Q: The target is a response regulatory domain-containing protein: MGKTVLVVEDDLDLIGIYREILELYDFDVKTAVNGKEGVEKFIECKPSLVIMDGDMPILDGYQAFKQIKETDKDANVVIVTGFSEFEPKNVEAIKQGLIKVISKPLGVDELIALAKKYSEISV

The starting nanobody is: QLQLVESGGGLVQAGGSMRLSCAASGSTFTNLAGWHRQAPGKQRELVAAIHGDRTRYDDSVKGRFTISRDNTKNTVYLQMNSLKVEDTAVYYCARLRLDSGYQYYWGQGTQVTVSS

In silico complex, binder last:
Amino acid sequence: MGKTVLVVEDDLDLIGIYREILELYDFDVKTAVNGKEGVEKFIECKPSLVIMDGDMPILDGYQAFKQIKETDKDANVVIVTGFSEFEPKNVEAIKQGLIKVISKPLGVDELIALAKKYSEISV
Amino acid sequence: QLQLVESGGGLVQAGGSMRLSCAASGSTFTNLAGWHRQAPGKQRELVAAIHGDRTRYDDSVKGRFTISRDNTKNTVYLQMNSLKVEDTAVYYCARLRLDSGYQYYWGQGTQVTVSS
Repeated sequence: MGKTVLVVEDDLDLIGIYREILELYDFDVKTAVNGKEGVEKFIECKPSLVIMDGDMPILDGYQAFKQIKETDKDANVVIVTGFSEFEPKNVEAIKQGLIKVISKPLGVDELIALAKKYSEISV
Repeated sequence: QLQLVESGGGLVQAGGSMRLSCAASGSTFTNLAGWHRQAPGKQRELVAAIHGDRTRYDDSVKGRFTISRDNTKNTVYLQMNSLKVEDTAVYYCARLRLDSGYQYYWGQGTQVTVSS
């Protein structure tokens, strides 16, 4: 069974780029275009990693992260944002179990490294 | 200024071969590259992608098309063999830049027409 990465991002062009990169490296990719759909897809597919845009309308990435953690406290979530990783909401998310906050842009090599790191299965 | 220059398209008979080229100018492109195509009335679709030594192909072109890269020329190629009428489309080169917003940059497109 391949490792599933969930990408939650409201920019359809950026979703397409993430998907192309991850699929080139043989990951199974699921996508969501807002935080609410992201939570629903997480529950449905239980991905090994969530790449979450922090700056979405309606249900932002931090609210979605909290809901995901309420469902699965071991969920691996990374937030990607256009703001400093040292802002108070980012520090608080790390305290609550967020893996990492990444300032945009998320580089190709870093995306692949994250997906590989969290796709390792203990057998 | 102009960032991607595509060449190599044109008219070819079914069963024939053609090579597309995509030269990039500028130093900010990553080594992620791809070829997409769009037939009339259809959505643009990925044909082939390359990053480092990894390649990926759409099922419809596997075994017939080969993507490759020449780093000394900052150029990506698509070798197309055993061409079919269904391969008729405008072919677009896409390269990824990470400065200023994490965007694909597209060439203007080159027409490939395969006649029976």

All structures and binding outcomes here are predicted from computer models, not measured.

Numbering each chain sequentially, the first variant carries I50T, R54Y and T55Y in the binder's CDR2. The start, our reference, has no reliable pose to read contacts from. Is my colleague right to expect poorer binding?

A: Yes, predicted binding is poorer. The variant has no reliable pose either, so contacts cannot explain why.

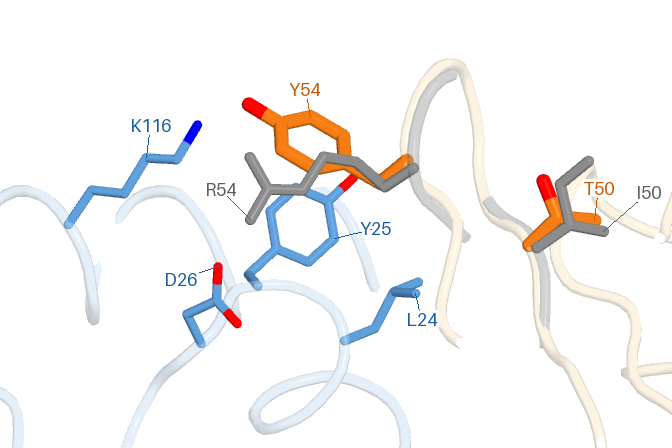
Binder mutations R54Y and I50T, with old side chains gray, new ones orange, and target L24, Y25, D26 and K116 blue. Dashes in these pictures mark polar contacts in a single prediction; the text counts only contacts that most of the models share.

Q: Tighter or looser binding after L32F in CDR1, with H51M and R54G in CDR2? Their original contacts are also unknown.

A: Looser, by prediction. The binder's placement stays uncertain and no single mutation can be blamed. The start remains the reference.

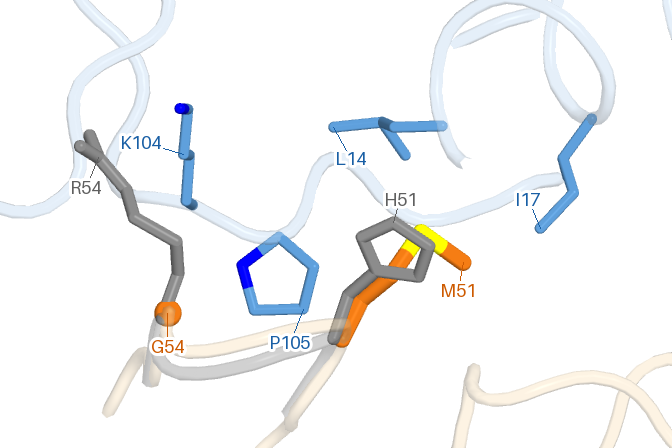
H51M and R54G, with the old binder laid onto the new pose, beside target L14, I17, K104 and P105.

Q: Does pairing L32F with Q103Y in CDR3 leave the start's affinity intact?

A: Predicted affinity actually increases, and this becomes the reference. A defined pose emerges, with F32 against target E20, I21 and L24, and Y103 grazing target I17. The phenyl ring plausibly covers that helix better than leucine, but neither mutation is tested alone, and L32F also appeared in the previous, weaker variant.

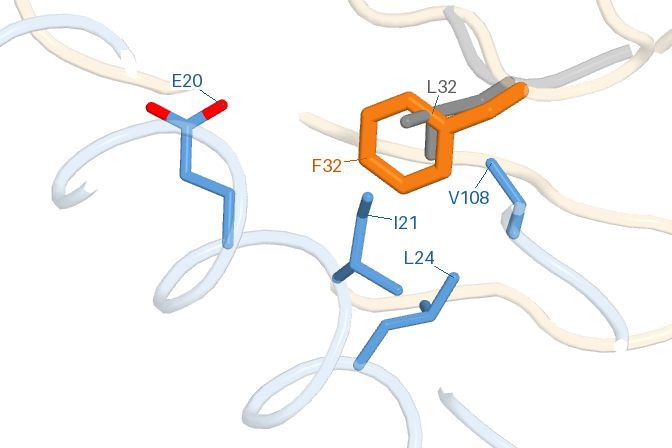
L32F with target E20, I21, L24 and V108.

Q: Tell me whether T30V, Y102R and Y103D affect binding. T30 in CDR1 has no steady contact, and Y103 grazes target I17. Y102 in CDR3 rests on target L14 and L106 and hydrogen-bonds to the backbone of L106 and G107.

A: They seem to: modelled binding weakens, and the pose becomes uncertain. Placing two charges beside a largely hydrophobic surface is a likely cause, though the three effects cannot be separated.

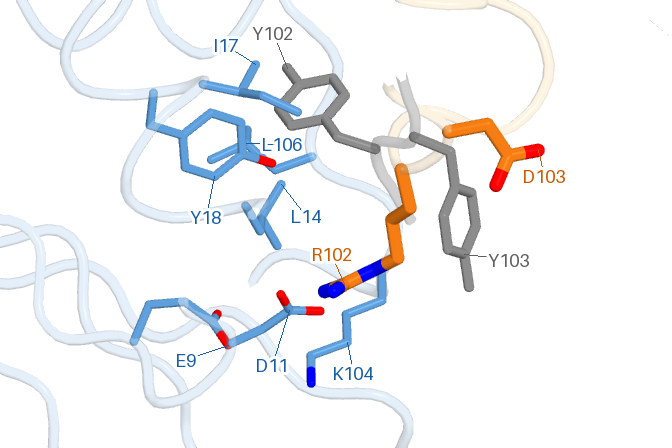
Y102R and Y103D with target residues including L14, I17, Y18 and L106.

Q: S100 in CDR3 makes no lasting contact. Is the S100R variant predicted to bind less well than the reference?

A: No, better binding is expected, and S100R is carried forward. R100 only brushes target K104 and P105, but binder L98 gains packing on target L106, and binder Y102 on target G107 and L111. The benefit may be indirect, through a better seated CDR3.

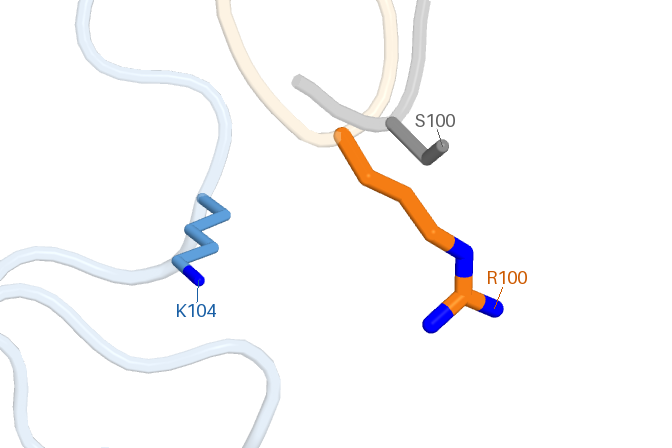
S100R beside target K104.

Q: Is binding impaired by I50R, D99T and R100W? The old contacts are all light: I50 in CDR2 with target L24, D99 in CDR3 with target P105, and R100 with target K104 and P105.

A: Yes, severely in the prediction, and no dependable pose remains. Losing R100 may undo its benefit, or arginine may fit poorly at position 50, but neither is isolated.

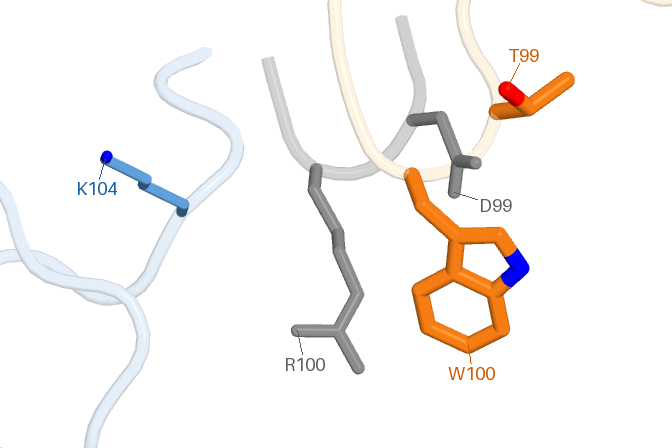
R100W and D99T beside target K104.

Q: T55 in CDR2 just reaches target L24. Is it true, as my colleague thinks, that T55W binds more poorly?

A: Yes, predicted binding is far poorer. Tryptophan still only skims L24, while binder L98 loses its packing on target L106, and binder Y102 on target Y18 and L111. The bulky ring may shift the binder enough to unseat CDR3.

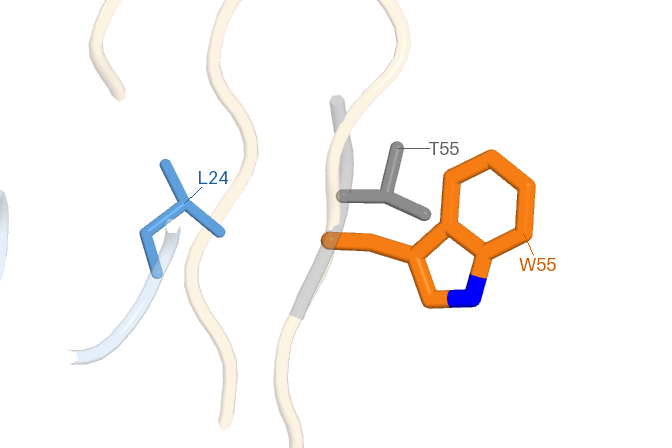
T55W beside target L24.

Q: R56 in CDR2 lies against target E23 and L24, hydrogen-bonds to the E23 backbone and forms a salt bridge with target D26. Tighter or looser after R56K?

A: Much looser, in the model. Lysine keeps only the L24 contact, and CDR3 loses packing on target I17, I21 and L106. Positive charge alone appears insufficient: arginine's broad guanidinium group can engage a backbone carbonyl and a carboxylate together.

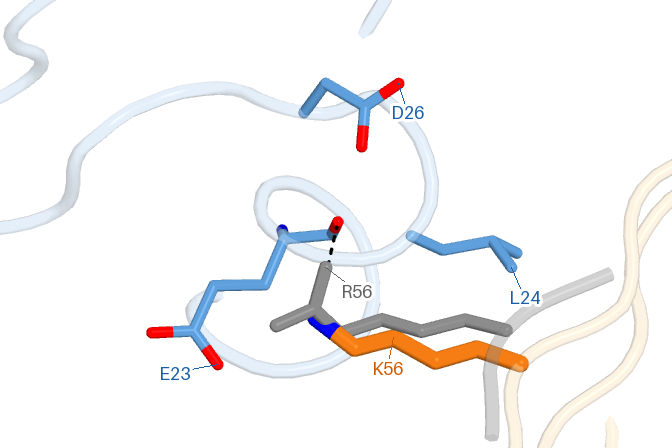
R56K with target E23, L24 and D26.

Q: Does R56I, replacing that same arginine, leave affinity intact?

A: No, predicted affinity drops sharply, and the binder has no clear placement. Isoleucine's side chain can supply neither the hydrogen bond nor the salt bridge, which fits the lysine result.

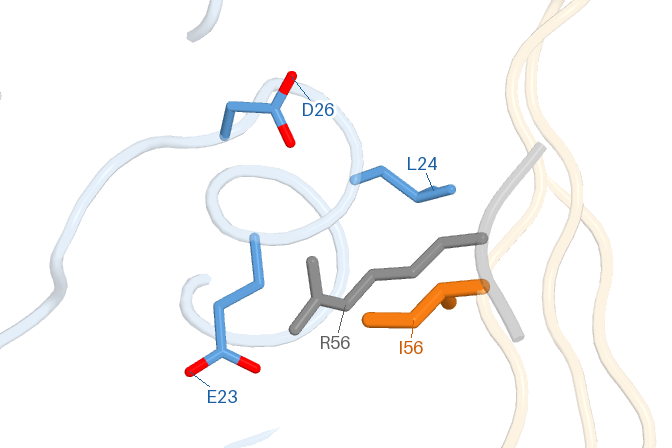
R56I with target E23, L24 and D26.

Q: A49 in CDR2 lightly contacts target L24. Tell me whether A49M affects binding.

A: It seems to: computed binding weakens greatly. Methionine reaches target E20, and binder H51 gains a backbone hydrogen bond with target Y25. However, binder L46 loses its packing on E20, binder R54 its hydrogen bond to the L24 backbone, and binder R56 its salt bridge. The longer side chain probably displaces more useful contacts than it adds.

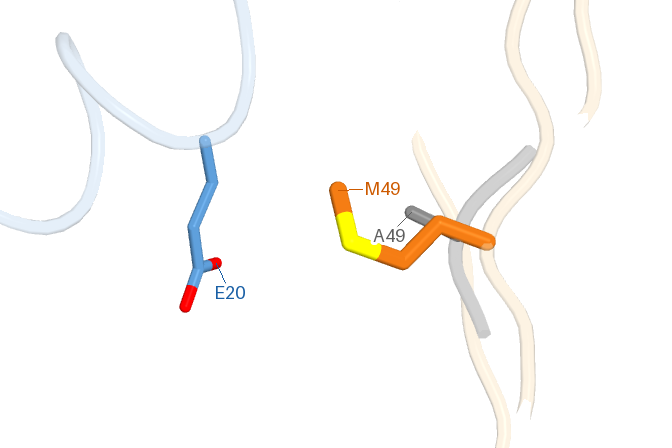
A49M beside target E20.

Q: Is weaker binding predicted with G52D in CDR2 plus L98V and G101T in CDR3? Neither glycine has a steady contact, while L98 sits against target P105 and L106.

A: No, better binding is expected, and all three enter the reference. T101 meets target L14, V98 keeps P105, and binder H51 gains a hydrogen bond to target D109. D52 also lies near D109, a potentially repulsive pairing. The added contacts may outweigh that, but no mutation can take individual credit.

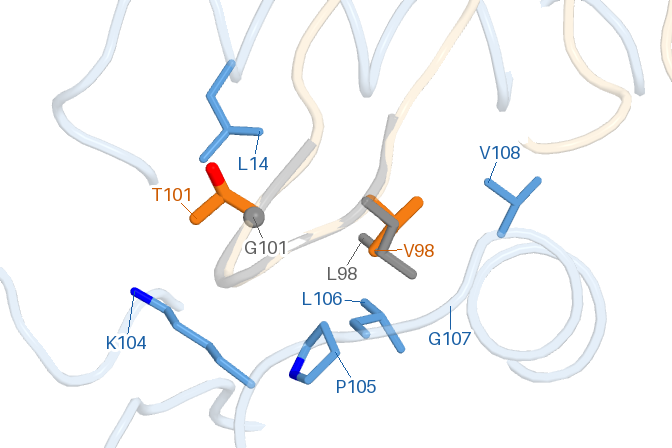
L98V and G101T with target L14 and K104 through V108.

Q: Is binding impaired by Y103F, where the CDR3 tyrosine grazes target I17?

A: No, predicted binding is about the same, and the reference keeps Y103. Phenylalanine makes the same glancing contact, suggesting that the hydroxyl adds little.

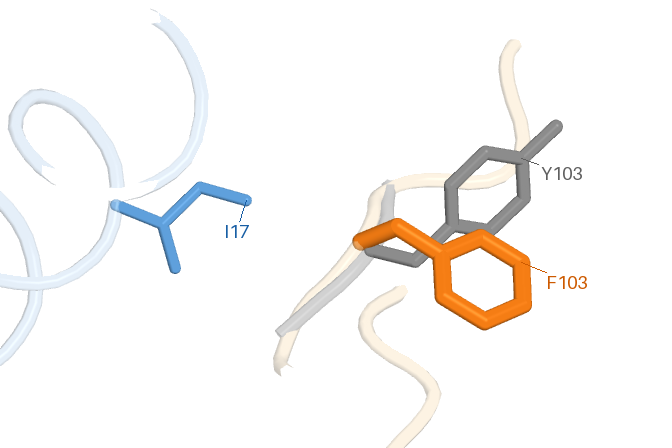
Y103F beside target I17.

Q: R54 in CDR2 rests on target L24 and Y25, hydrogen-bonds to the L24 backbone and pairs with target D26. My colleague expects R54S to bind more poorly. Do you agree?

A: No, modelled binding is comparable, though R54 stays in the reference. Serine retains only the Y25 contact, while binder H51 gains packing on L24. That may compensate, and binder R56 already offers D26 a partner.

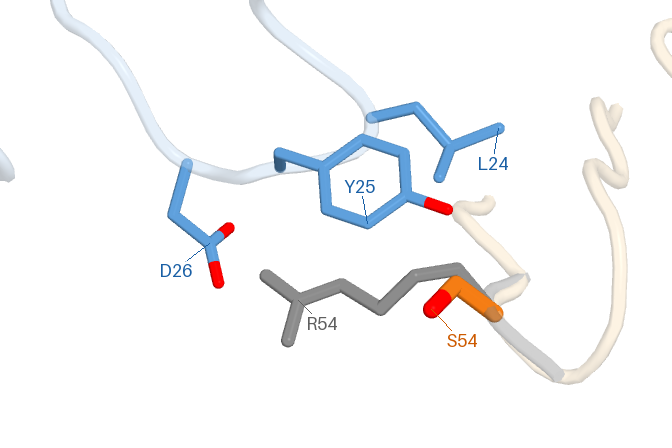
R54S with target L24, Y25 and D26.

Q: Y104 in CDR3 lies against target I17 and E20 and hydrogen-bonds to E20. Tighter or looser after Y104S?

A: Far looser, by prediction. Serine scarcely reaches I17. Binder T101 also loses target L14, and binder Y102 loses target I21 and its hydrogen bond to target G107. The ring seems both to cover the helix and to brace its own loop.

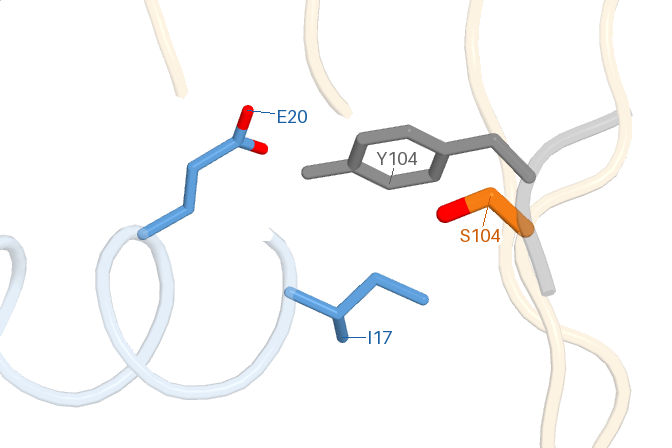
Y104S with target I17 and E20.

Q: Does Y104V, putting a hydrophobic residue in that tyrosine's place, leave affinity intact?

A: No, computed affinity falls steeply. Valine contacts target D13 and I17, and binder F32 gains I17, but position 104 no longer engages E20. The binder also loses H51's bond to target D109, R56's salt bridge and T101's packing. Hydrophobicity apparently cannot replace tyrosine's reach and hydroxyl.

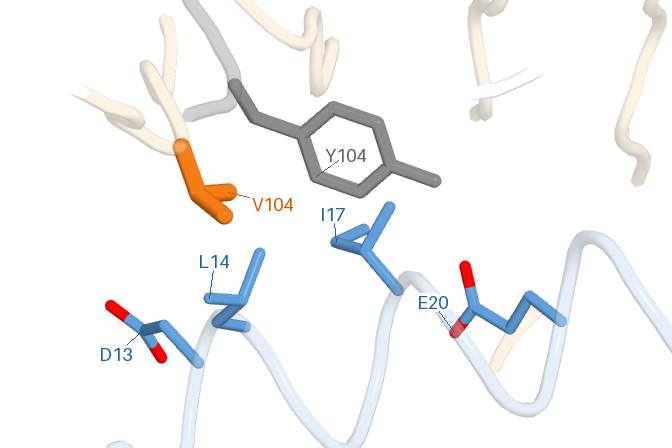
Y104V with target D13, L14, I17 and E20.

Q: Tell me whether R54L with R56V affects binding. Both CDR2 arginines hydrogen-bond to the target's backbone and pair with its D26.

A: It seems to: predicted binding weakens greatly, leaving no trustworthy pose. Neither replacement can make those polar contacts. The single mutations suggest that losing R56 is the larger cost.

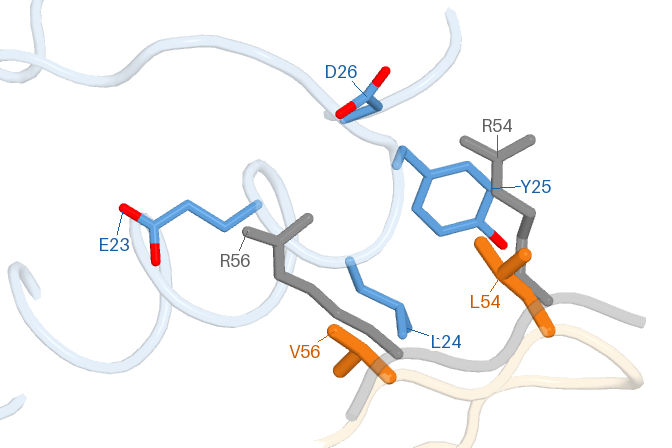
R54L and R56V with target E23, L24, Y25 and D26.

Q: Is weaker binding expected from F32H, A49V and Y104V, one in each CDR? F32 covers target E20, I21 and L24, A49 brushes L24, and Y104 holds target I17 and E20.

A: Yes, much weaker binding is predicted, with the pose unresolved. Y104V alone was already very costly, so any harm from the more polar histidine or the extra bulk at 49 is uncertain.

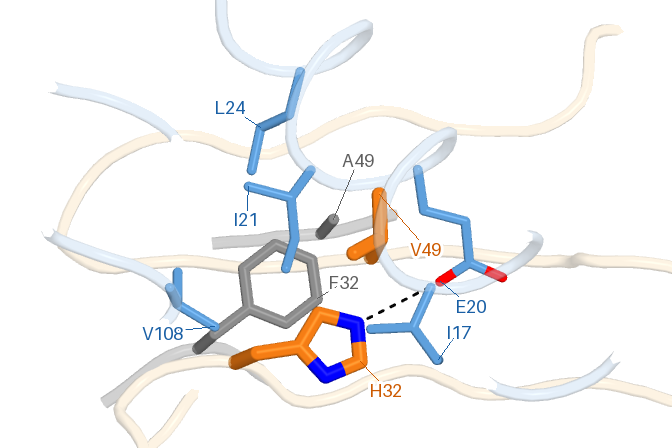
F32H and A49V with target I17, E20, I21, L24 and V108.

Q: Is binding impaired by Y102M? This CDR3 tyrosine now nestles among target L14, I17, Y18, I21, L106, V108 and L111, and hydrogen-bonds to the backbone of L106 and G107.

A: No, it is roughly preserved in the model, and the reference is unchanged. Methionine keeps L14, I17, Y18, I21 and V108 without the hydrogen bonds. Binder T30 gains V108, while binder T101 loses L14. Filling this hydrophobic pocket seems to matter more than bonding to its rim.

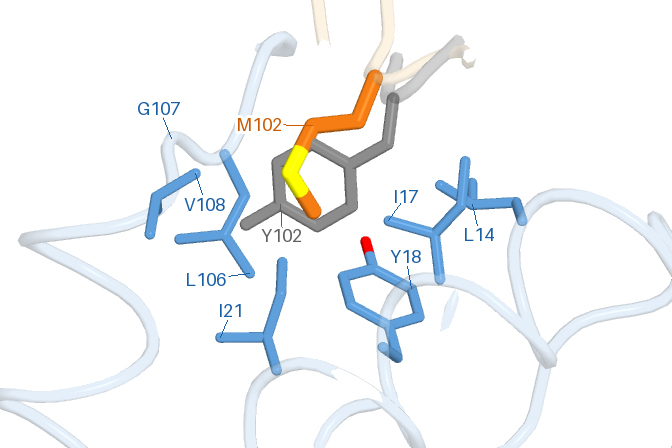
Y102M with target L14, I17, Y18, I21 and L106 through V108.

Q: Which design is best overall?

A: The one carrying L32F, G52D, L98V, S100R, G101T and Q103Y, which has a confidently modelled interface and is predicted to bind far better than the start: QLQLVESGGGLVQAGGSMRLSCAASGSTFTNFAGWHRQAPGKQRELVAAIHDDRTRYDDSVKGRFTISRDNTKNTVYLQMNSLKVEDTAVYYCARLRVDRTYYYYWGQGTQVTVSS

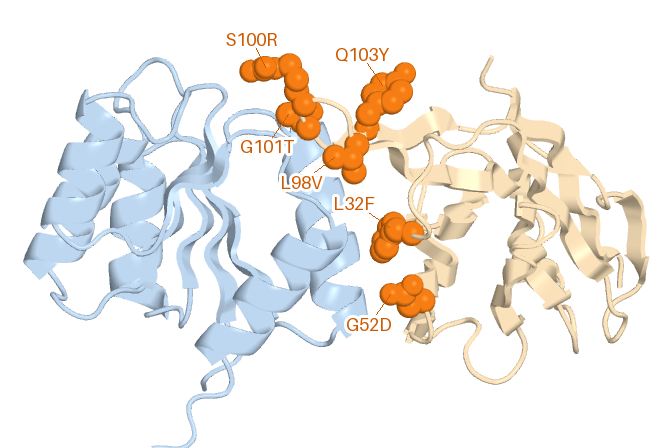
The final complex, with the target pale blue, the binder pale orange and side chains that differ from the start as orange spheres.

Q: What does this target want from a binder?

A: The predictions favor hydrophobic cover over target L14, I17, I21 and L24, edged by polar contacts. On the binder, that means a large, uncharged pocket filler at 102, either tyrosine or methionine, a tyrosine at 104 reaching target E20, and an arginine at 56 linking the target's E23 backbone and D26. Arginine is also favored at 100, probably as support for CDR3. Binder F32, H51, V98 and T101 extend the interface, though their separate contributions are unknown, while 54 tolerates serine and 103 phenylalanine.

The predictions disfavor bulk at binder positions 49 and 55, small residues at 104, and replacing R56, even with lysine. Charges at 102 and 103 also look unfavorable, though that rests on one combined variant.